# Mutating a minibinder against a bacterial DUF4326 domain-containing protein

Target sequence: MTPRRIQMSRARPWRAENPDAVIVARPTKWGNPFDFRAAAEAGYSDGRRDAADAFAEWLRGEDWGIPQGQTRAGMAAKLVVIRRSLHELRGHDLACWCPPGPCHADVLLRIANKEN

Starting binder, 87 residues: QKNLSGAEQRLSREAKQLIPDLRRDMAETEAQYPATLARLQQMADEGDDDQDKDEILKQYAEYLQQYYAAAQEALAENQAEYDRLNN

The predicted pose of the binder on its target:
């Protein structure tokens, strides 16, 4: 069974259908710290795609810049937490609020289920 | 600080800047805790499943403990590196 992204919904009983799914939305440790909404409104960014891409590059150790209100040191500490915890996601469906389209949960699915 | 190489001088300046940045980030995270809890309670009041709120709160508490531990490790490492370079 291949782990999948599940959309959380107030109108649907998603948890009953996916009892082992892990919530990866903010403010959990899995939440995406990158938010390009303001840049997208200004025409500089495809907000959801860019946020997911920045998340992936950050997890790979690349420098995508520092989200507003964050510091390089704080982001490094958050990255340590995520990397130490990634094994917890292996084999689990991941639940987030995101509708269809780019989402950081897809990044987590790929990385957490990568064969050693 | 005397007799430090150029690379060591850069490391010393980086450690000096990282310490206050980390302390500020830890303080800001602590200060945001009440607002985060209020937002999670608002989700429940808007009809979200109480199990979703409980799960998120549990994961958030674990995250905060893990974040503070990682940040304290980094603070100790940066302070030690700064002291070593500036003895």
């Amino acid at each position: 069974m291949t782990p999948r992204r599940i959309q959380m919904s107030r109108a649907r009983p998603w948890r009953a259908e996916n009892p082992d799914a892990v919530i990866v939305a903010r403010p959990t440790k899995w939440g995406n710290p990158f938010d390009f909404r303001a840049a997208a409104e200004a025409g500089y960014s495809d907000g959801r795609r860019d946020a997911a891409d920045a998340f992936a590059e950050w997890l790979r150790g690349e420098d995508w810049g520092i989200p507003q209100g964050q510091t390089r040191a704080g982001m490094a500490a958050k990255l340590v937490v995520i990397r130490r915890s990634l094994h917890e996601l292996r084999g689990h469906d991941l639940a987030c609020w995101c509708p269809p389209g780019p989402c950081h949960a897809d990044v987590l699915l790929r990385i957490a289920n990568k064969e050693n | 600080q005397k007799n430090l190489s150029g690379a060591e001088q850069r490391l010393s300046r980086e450690a000096k800047q990282l310490i206050p940045d980390l302390r500020r980030d830890m303080a800001e995270t602590e200060a945001q805790y009440p607002a985060t809890l209020a937002r999670l309670q608002q989700m429940a009041d808007e009809g979200d499943d109480d199990q979703d709120k409980d799960e998120i709160l549990k994961q958030y508490a674990e995250y905060l403990q893990q974040y503070y531990a990682a940040a304290q490790e980094a603070l100790a490492e940066n302070q030690a590196e700064y002291d070593r370079l500036n003895n």

The site combines target loops, including I23 and P27 to K29, with helical surfaces at W14, R15 and R72 to E88. The binder's helix 1 passes target T71 and A73, while helix 2 runs from target W14 to R84.

All structures and binding outcomes here are computed, not measured. Each step makes one mutation in the reference, the best binder so far.

## Step 1: L to E at position 22

Q: Does this mutation improve complementarity with the target?

A: Yes, predicted binding improves greatly, and this becomes the reference. In helix 1, leucine rests against target A73, which glutamate only grazes. Helix 2 gains contacts with target T28, G74 and A77 while helix 1 loses some, so the benefit may come from how the binder settles.

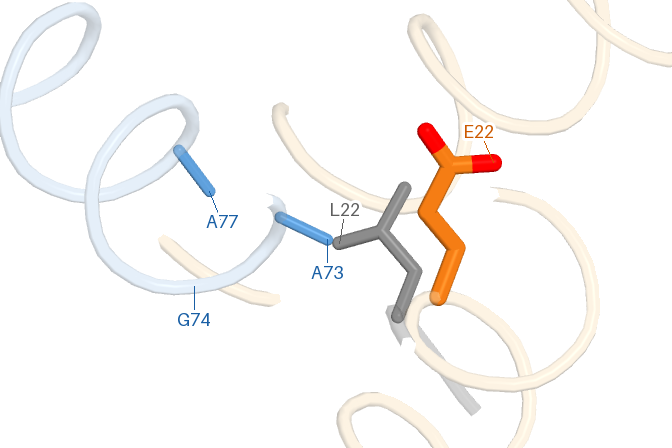
L (gray) to E (orange) at position 22, with target A73, G74 and A77 in blue. The close-ups each come from a single predicted structure, whose polar contacts are dashed; the text goes by what most predictions agree on, which may be fewer bonds.

## Step 2: D to T at position 52

Q: Is this mutation affinity-enhancing, affinity-reducing or affinity-neutral?

A: Strongly affinity-reducing, by prediction. The helix 2 aspartate lies against target M8 and W14, hydrogen-bonds to W14 and forms a salt bridge with R15. Neutral threonine loses both polar links and most of the packing, which probably explains the drop.

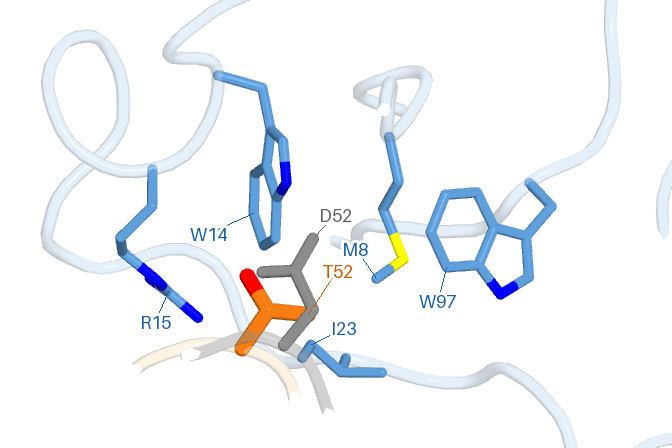
D to T at position 52, with target M8, W14, R15, I23 and W97.

## Step 3: E to V at position 22

Q: Does valine here compromise binding?

A: Yes, predicted binding is badly compromised. Valine restores packing against target A73, yet, like leucine, ranks far below glutamate. This position appears to prefer a polar or charged side chain to a hydrophobic one.

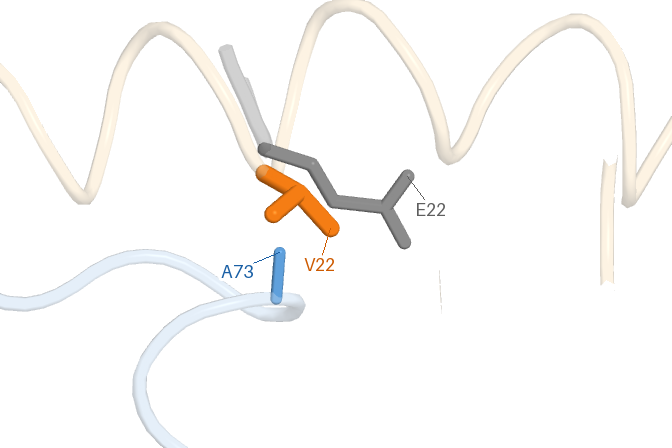
E to V at position 22, with target A73.

## Step 4: Q to E at position 51

Q: Does glutamate make a better match for the target?

A: No, modelled binding worsens sharply. Glutamine, early in helix 2, hydrogen-bonds to target R15 through both backbone and side chain. Glutamate keeps the packing there but trades those bonds for a salt bridge, and binder L18 loses its contact with target A73. The charge pair apparently cannot compensate.

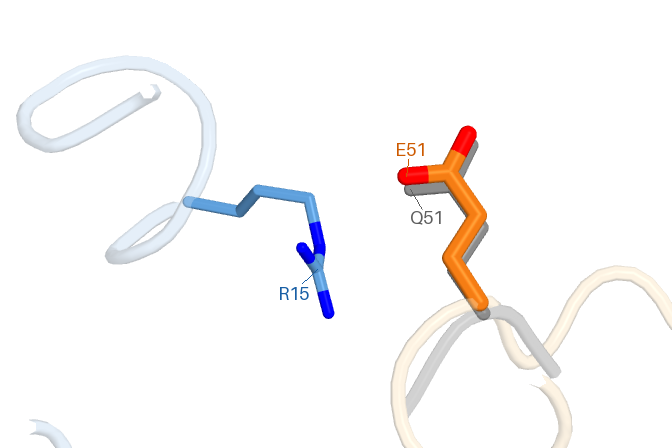
Q to E at position 51, with target R15.

## Step 5: Q to Y at position 66

Q: Does tyrosine enhance affinity, reduce it or leave it alone?

A: It greatly reduces predicted affinity. The helix 2 glutamine hydrogen-bonds to target K29 and sits against V81. Tyrosine keeps only the V81 contact, suggesting that the bond to lysine matters.

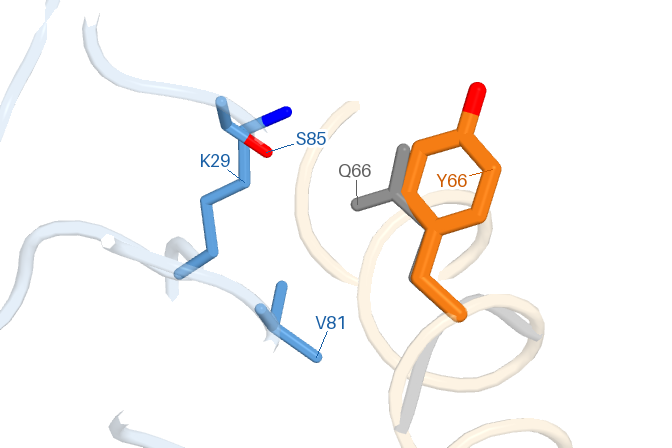
Q to Y at position 66, with target K29, V81 and S85.

## Step 6: E to Q at position 73

Q: Tell me if this mutation compromises binding.

A: Yes, severely, in the prediction. The helix 2 glutamate forms a salt bridge with target R84. Glutamine has a similar shape but no charge, and the variant cannot be placed reliably on the target.

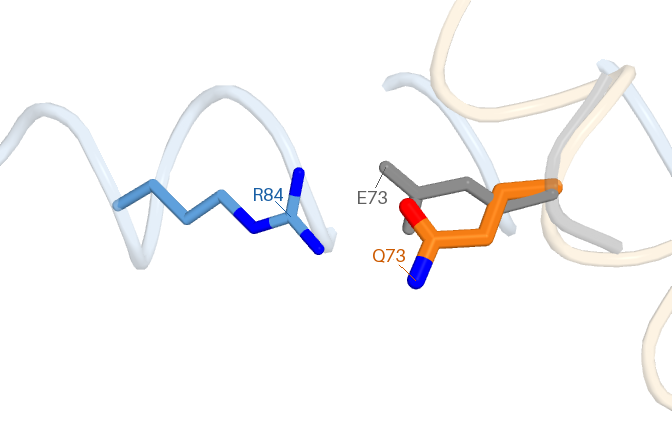
E to Q at position 73, with target R84.

## Step 7: Q to V at position 66

Q: Does valine improve the fit at the interface?

A: No, computed binding is much worse. Valine contacts target A77 and V81 but, like tyrosine, lacks the bond to K29. The binder also shifts, and its D25 loses a hydrogen bond to the backbone of target G74.

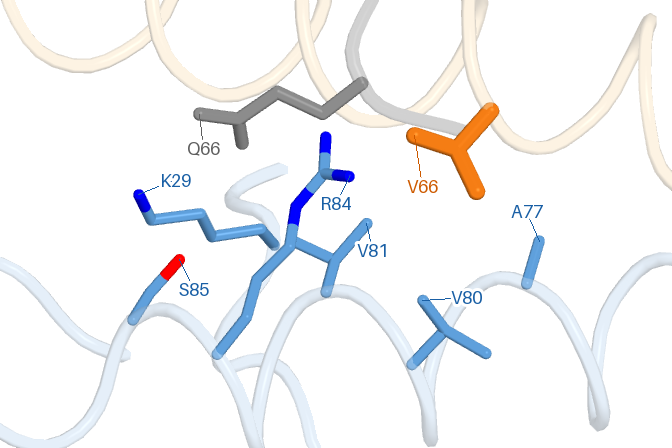
Q to V at position 66, with target K29, A77, V80, V81, R84 and S85.

## Step 8: Y to P at position 60

Q: How would you categorise this mutation's effect on affinity?

A: It is predicted to be strongly affinity-reducing. Tyrosine leans on target P27, whereas the proline variant has no dependable placement. Proline lacks a backbone amide hydrogen and probably disrupts helix 2.

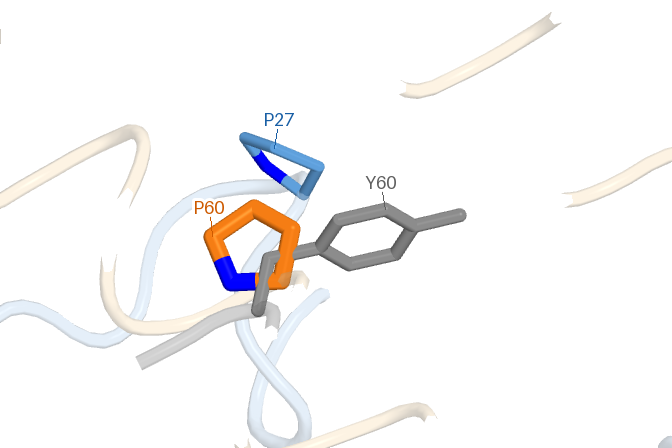
Y to P at position 60, with target P27.

## Step 9: E to L at position 73

Q: Is binding compromised by leucine here?

A: Yes, expected binding falls steeply. The salt bridge to target R84 gives way to a glancing contact, and binder L18 slips off target A73. Both neutral replacements fare poorly, pointing to a need for the negative charge.

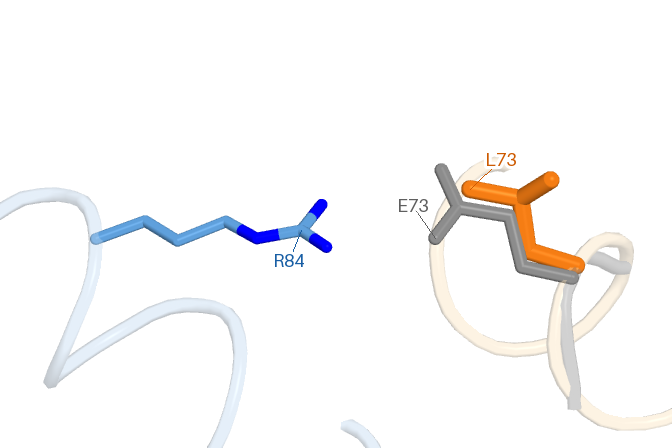
E to L at position 73, with target R84.

## Step 10: R to M at position 24

Q: Does methionine improve complementarity?

A: No, predicted binding worsens greatly. The helix 1 arginine only brushes target T71, and methionine makes no lasting contact. Packing against target A73 and K78 is lost elsewhere, but the local contacts do not explain so large a drop.

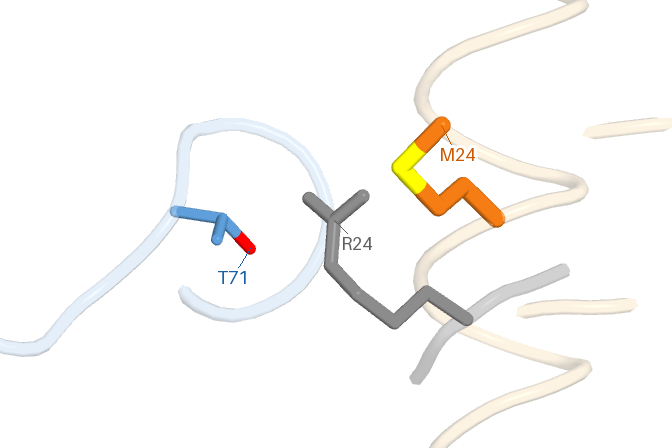
R to M at position 24, with target T71.

## Step 11: A to W at position 71

Q: Is tryptophan here affinity-enhancing, affinity-reducing or affinity-neutral?

A: Sharply affinity-reducing, as modelled. The helix 2 alanine just reaches target A77, and with tryptophan no trustworthy complex emerges. There may be too little room for the large ring.

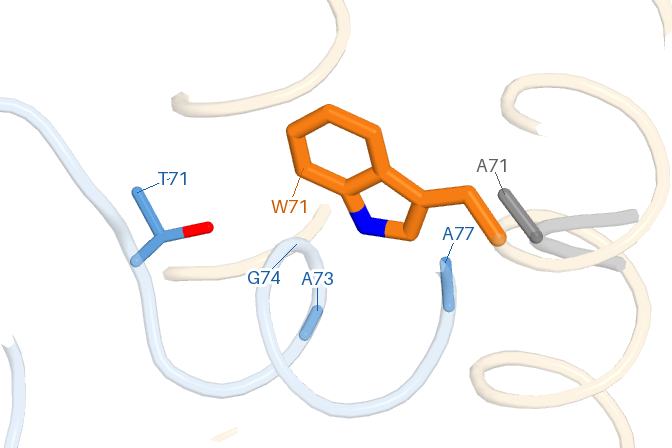
A to W at binder position 71, with target T71, A73, G74 and A77.

## Step 12: Y to R at position 63

Q: Tell me whether arginine compromises binding.

A: Yes, computed binding suffers heavily. The helix 2 tyrosine nestles against target K29 and V81, while arginine leaves the binder's placement uncertain. Losing the ring and bringing positive charge near a lysine could both contribute.

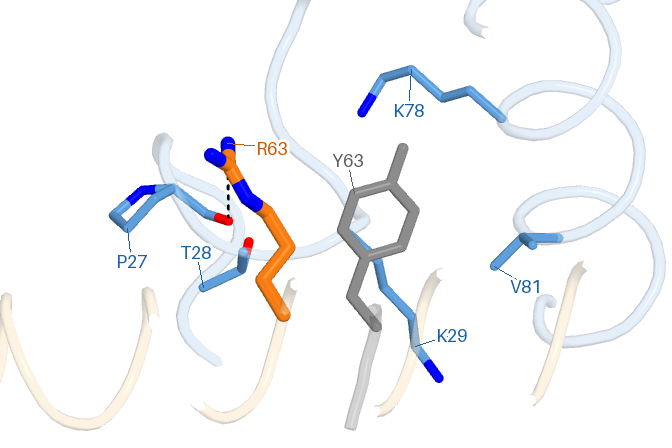
Y to R at position 63, with target P27, T28, K29, K78 and V81.

## Step 13: L to F at position 18

Q: Does phenylalanine fit the target better?

A: No, predicted binding is far weaker. The helix 1 leucine contacts target A73, but the variant finds no convincing bound arrangement. A larger, rigid ring may be hard to accommodate against the target helix.

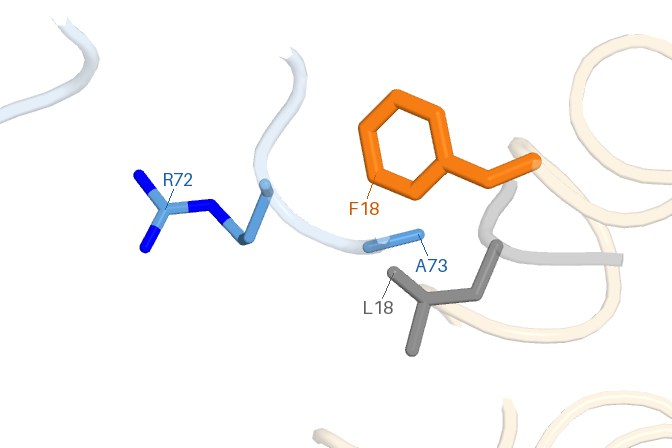
L to F at position 18, overlaid on the reference pose, with target R72 and A73.

## Step 14: Y to F at position 60

Q: Does this mutation raise, lower or preserve affinity?

A: It lowers modelled affinity a great deal. Both rings sit on target P27, while packing against target A73 passes from binder L18 to E22. The hydroxyl seems to matter, though the contacts do not show why.

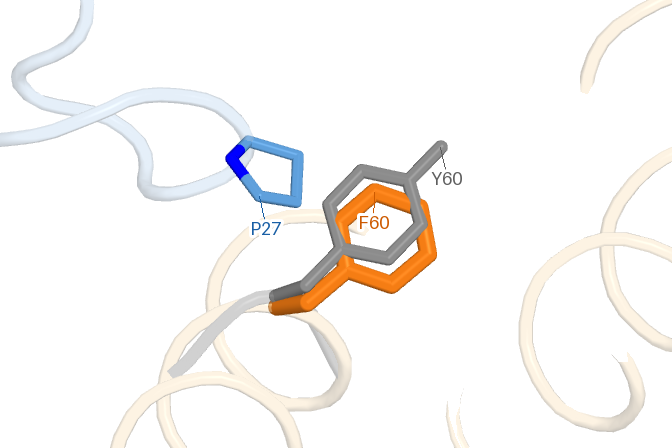
Y to F at position 60, with target P27.

## Step 15: Q to H at position 51

Q: Does histidine compromise binding?

A: It doesn't; it strengthens predicted binding, and H51 joins E22 in the reference. Histidine gives up glutamine's hydrogen bonds and packing with target R15 and finds no stable target partner. The contacts leave this gain unexplained, and it suggests that lost hydrogen bonds alone do not account for step 4.

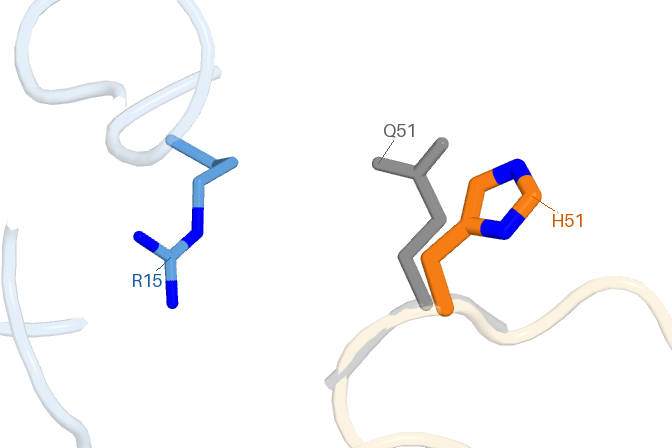
Q to H at position 51, with target R15.

## Step 16: D to I at position 25

Q: Does isoleucine improve complementarity with the target?

A: Yes, predicted binding improves, and I25 enters the reference. The helix 1 aspartate hydrogen-bonds to target T71 and the backbone of G74. Isoleucine instead rests against target A73, a nonpolar contact that may avoid the cost of stripping water from a charge.

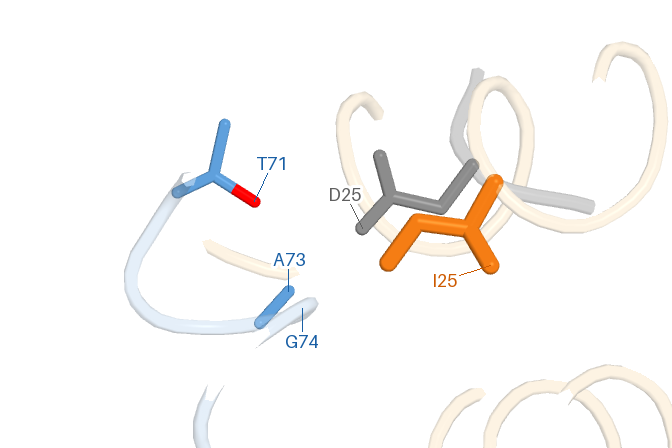
D to I at position 25, with target T71, A73 and G74.

## What this target wants from a binder

The best design carries E22, I25 and H51, and its predicted binding ranks far above that of the starting binder.

Final sequence: QKNLSGAEQRLSREAKQLIPDERRIMAETEAQYPATLARLQQMADEGDDDHDKDEILKQYAEYLQQYYAAAQEALAENQAEYDRLNN

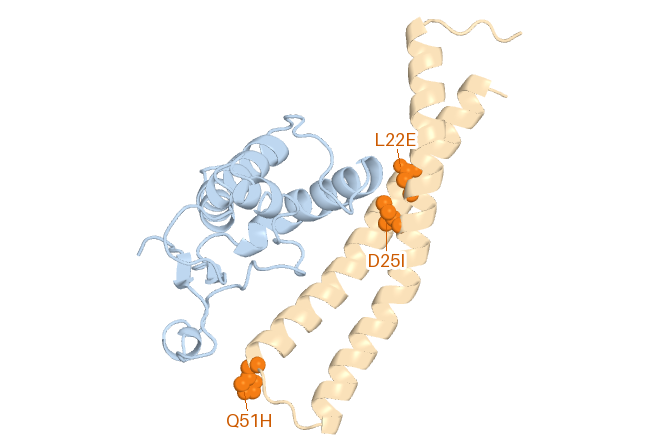
The final complex, with the target pale blue, the binder pale orange and side chains that differ from the start as orange spheres.

The predictions favor an interface carried mainly by helix 2. Its polar anchors are aspartate at 52 for target W14, glutamine at 66 for target K29 and glutamate at 73 for target R84. Tyrosine at 60 covers target P27, and tyrosine at 63 meets target K29 and V81. Histidine is the best residue tried at 51, despite having no steady target contact.

On helix 1, they favor aliphatic side chains against target A73, leucine at 18 and isoleucine at 25, alongside glutamate at 22 and arginine at 24.

They disfavor hydrophobic replacements at binder positions 22, 24 and 66, loss of charge at 52 or 73, and added charge at 51 or 63. Bulky rings at 18 or 71 also fare poorly, as do proline and phenylalanine at 60.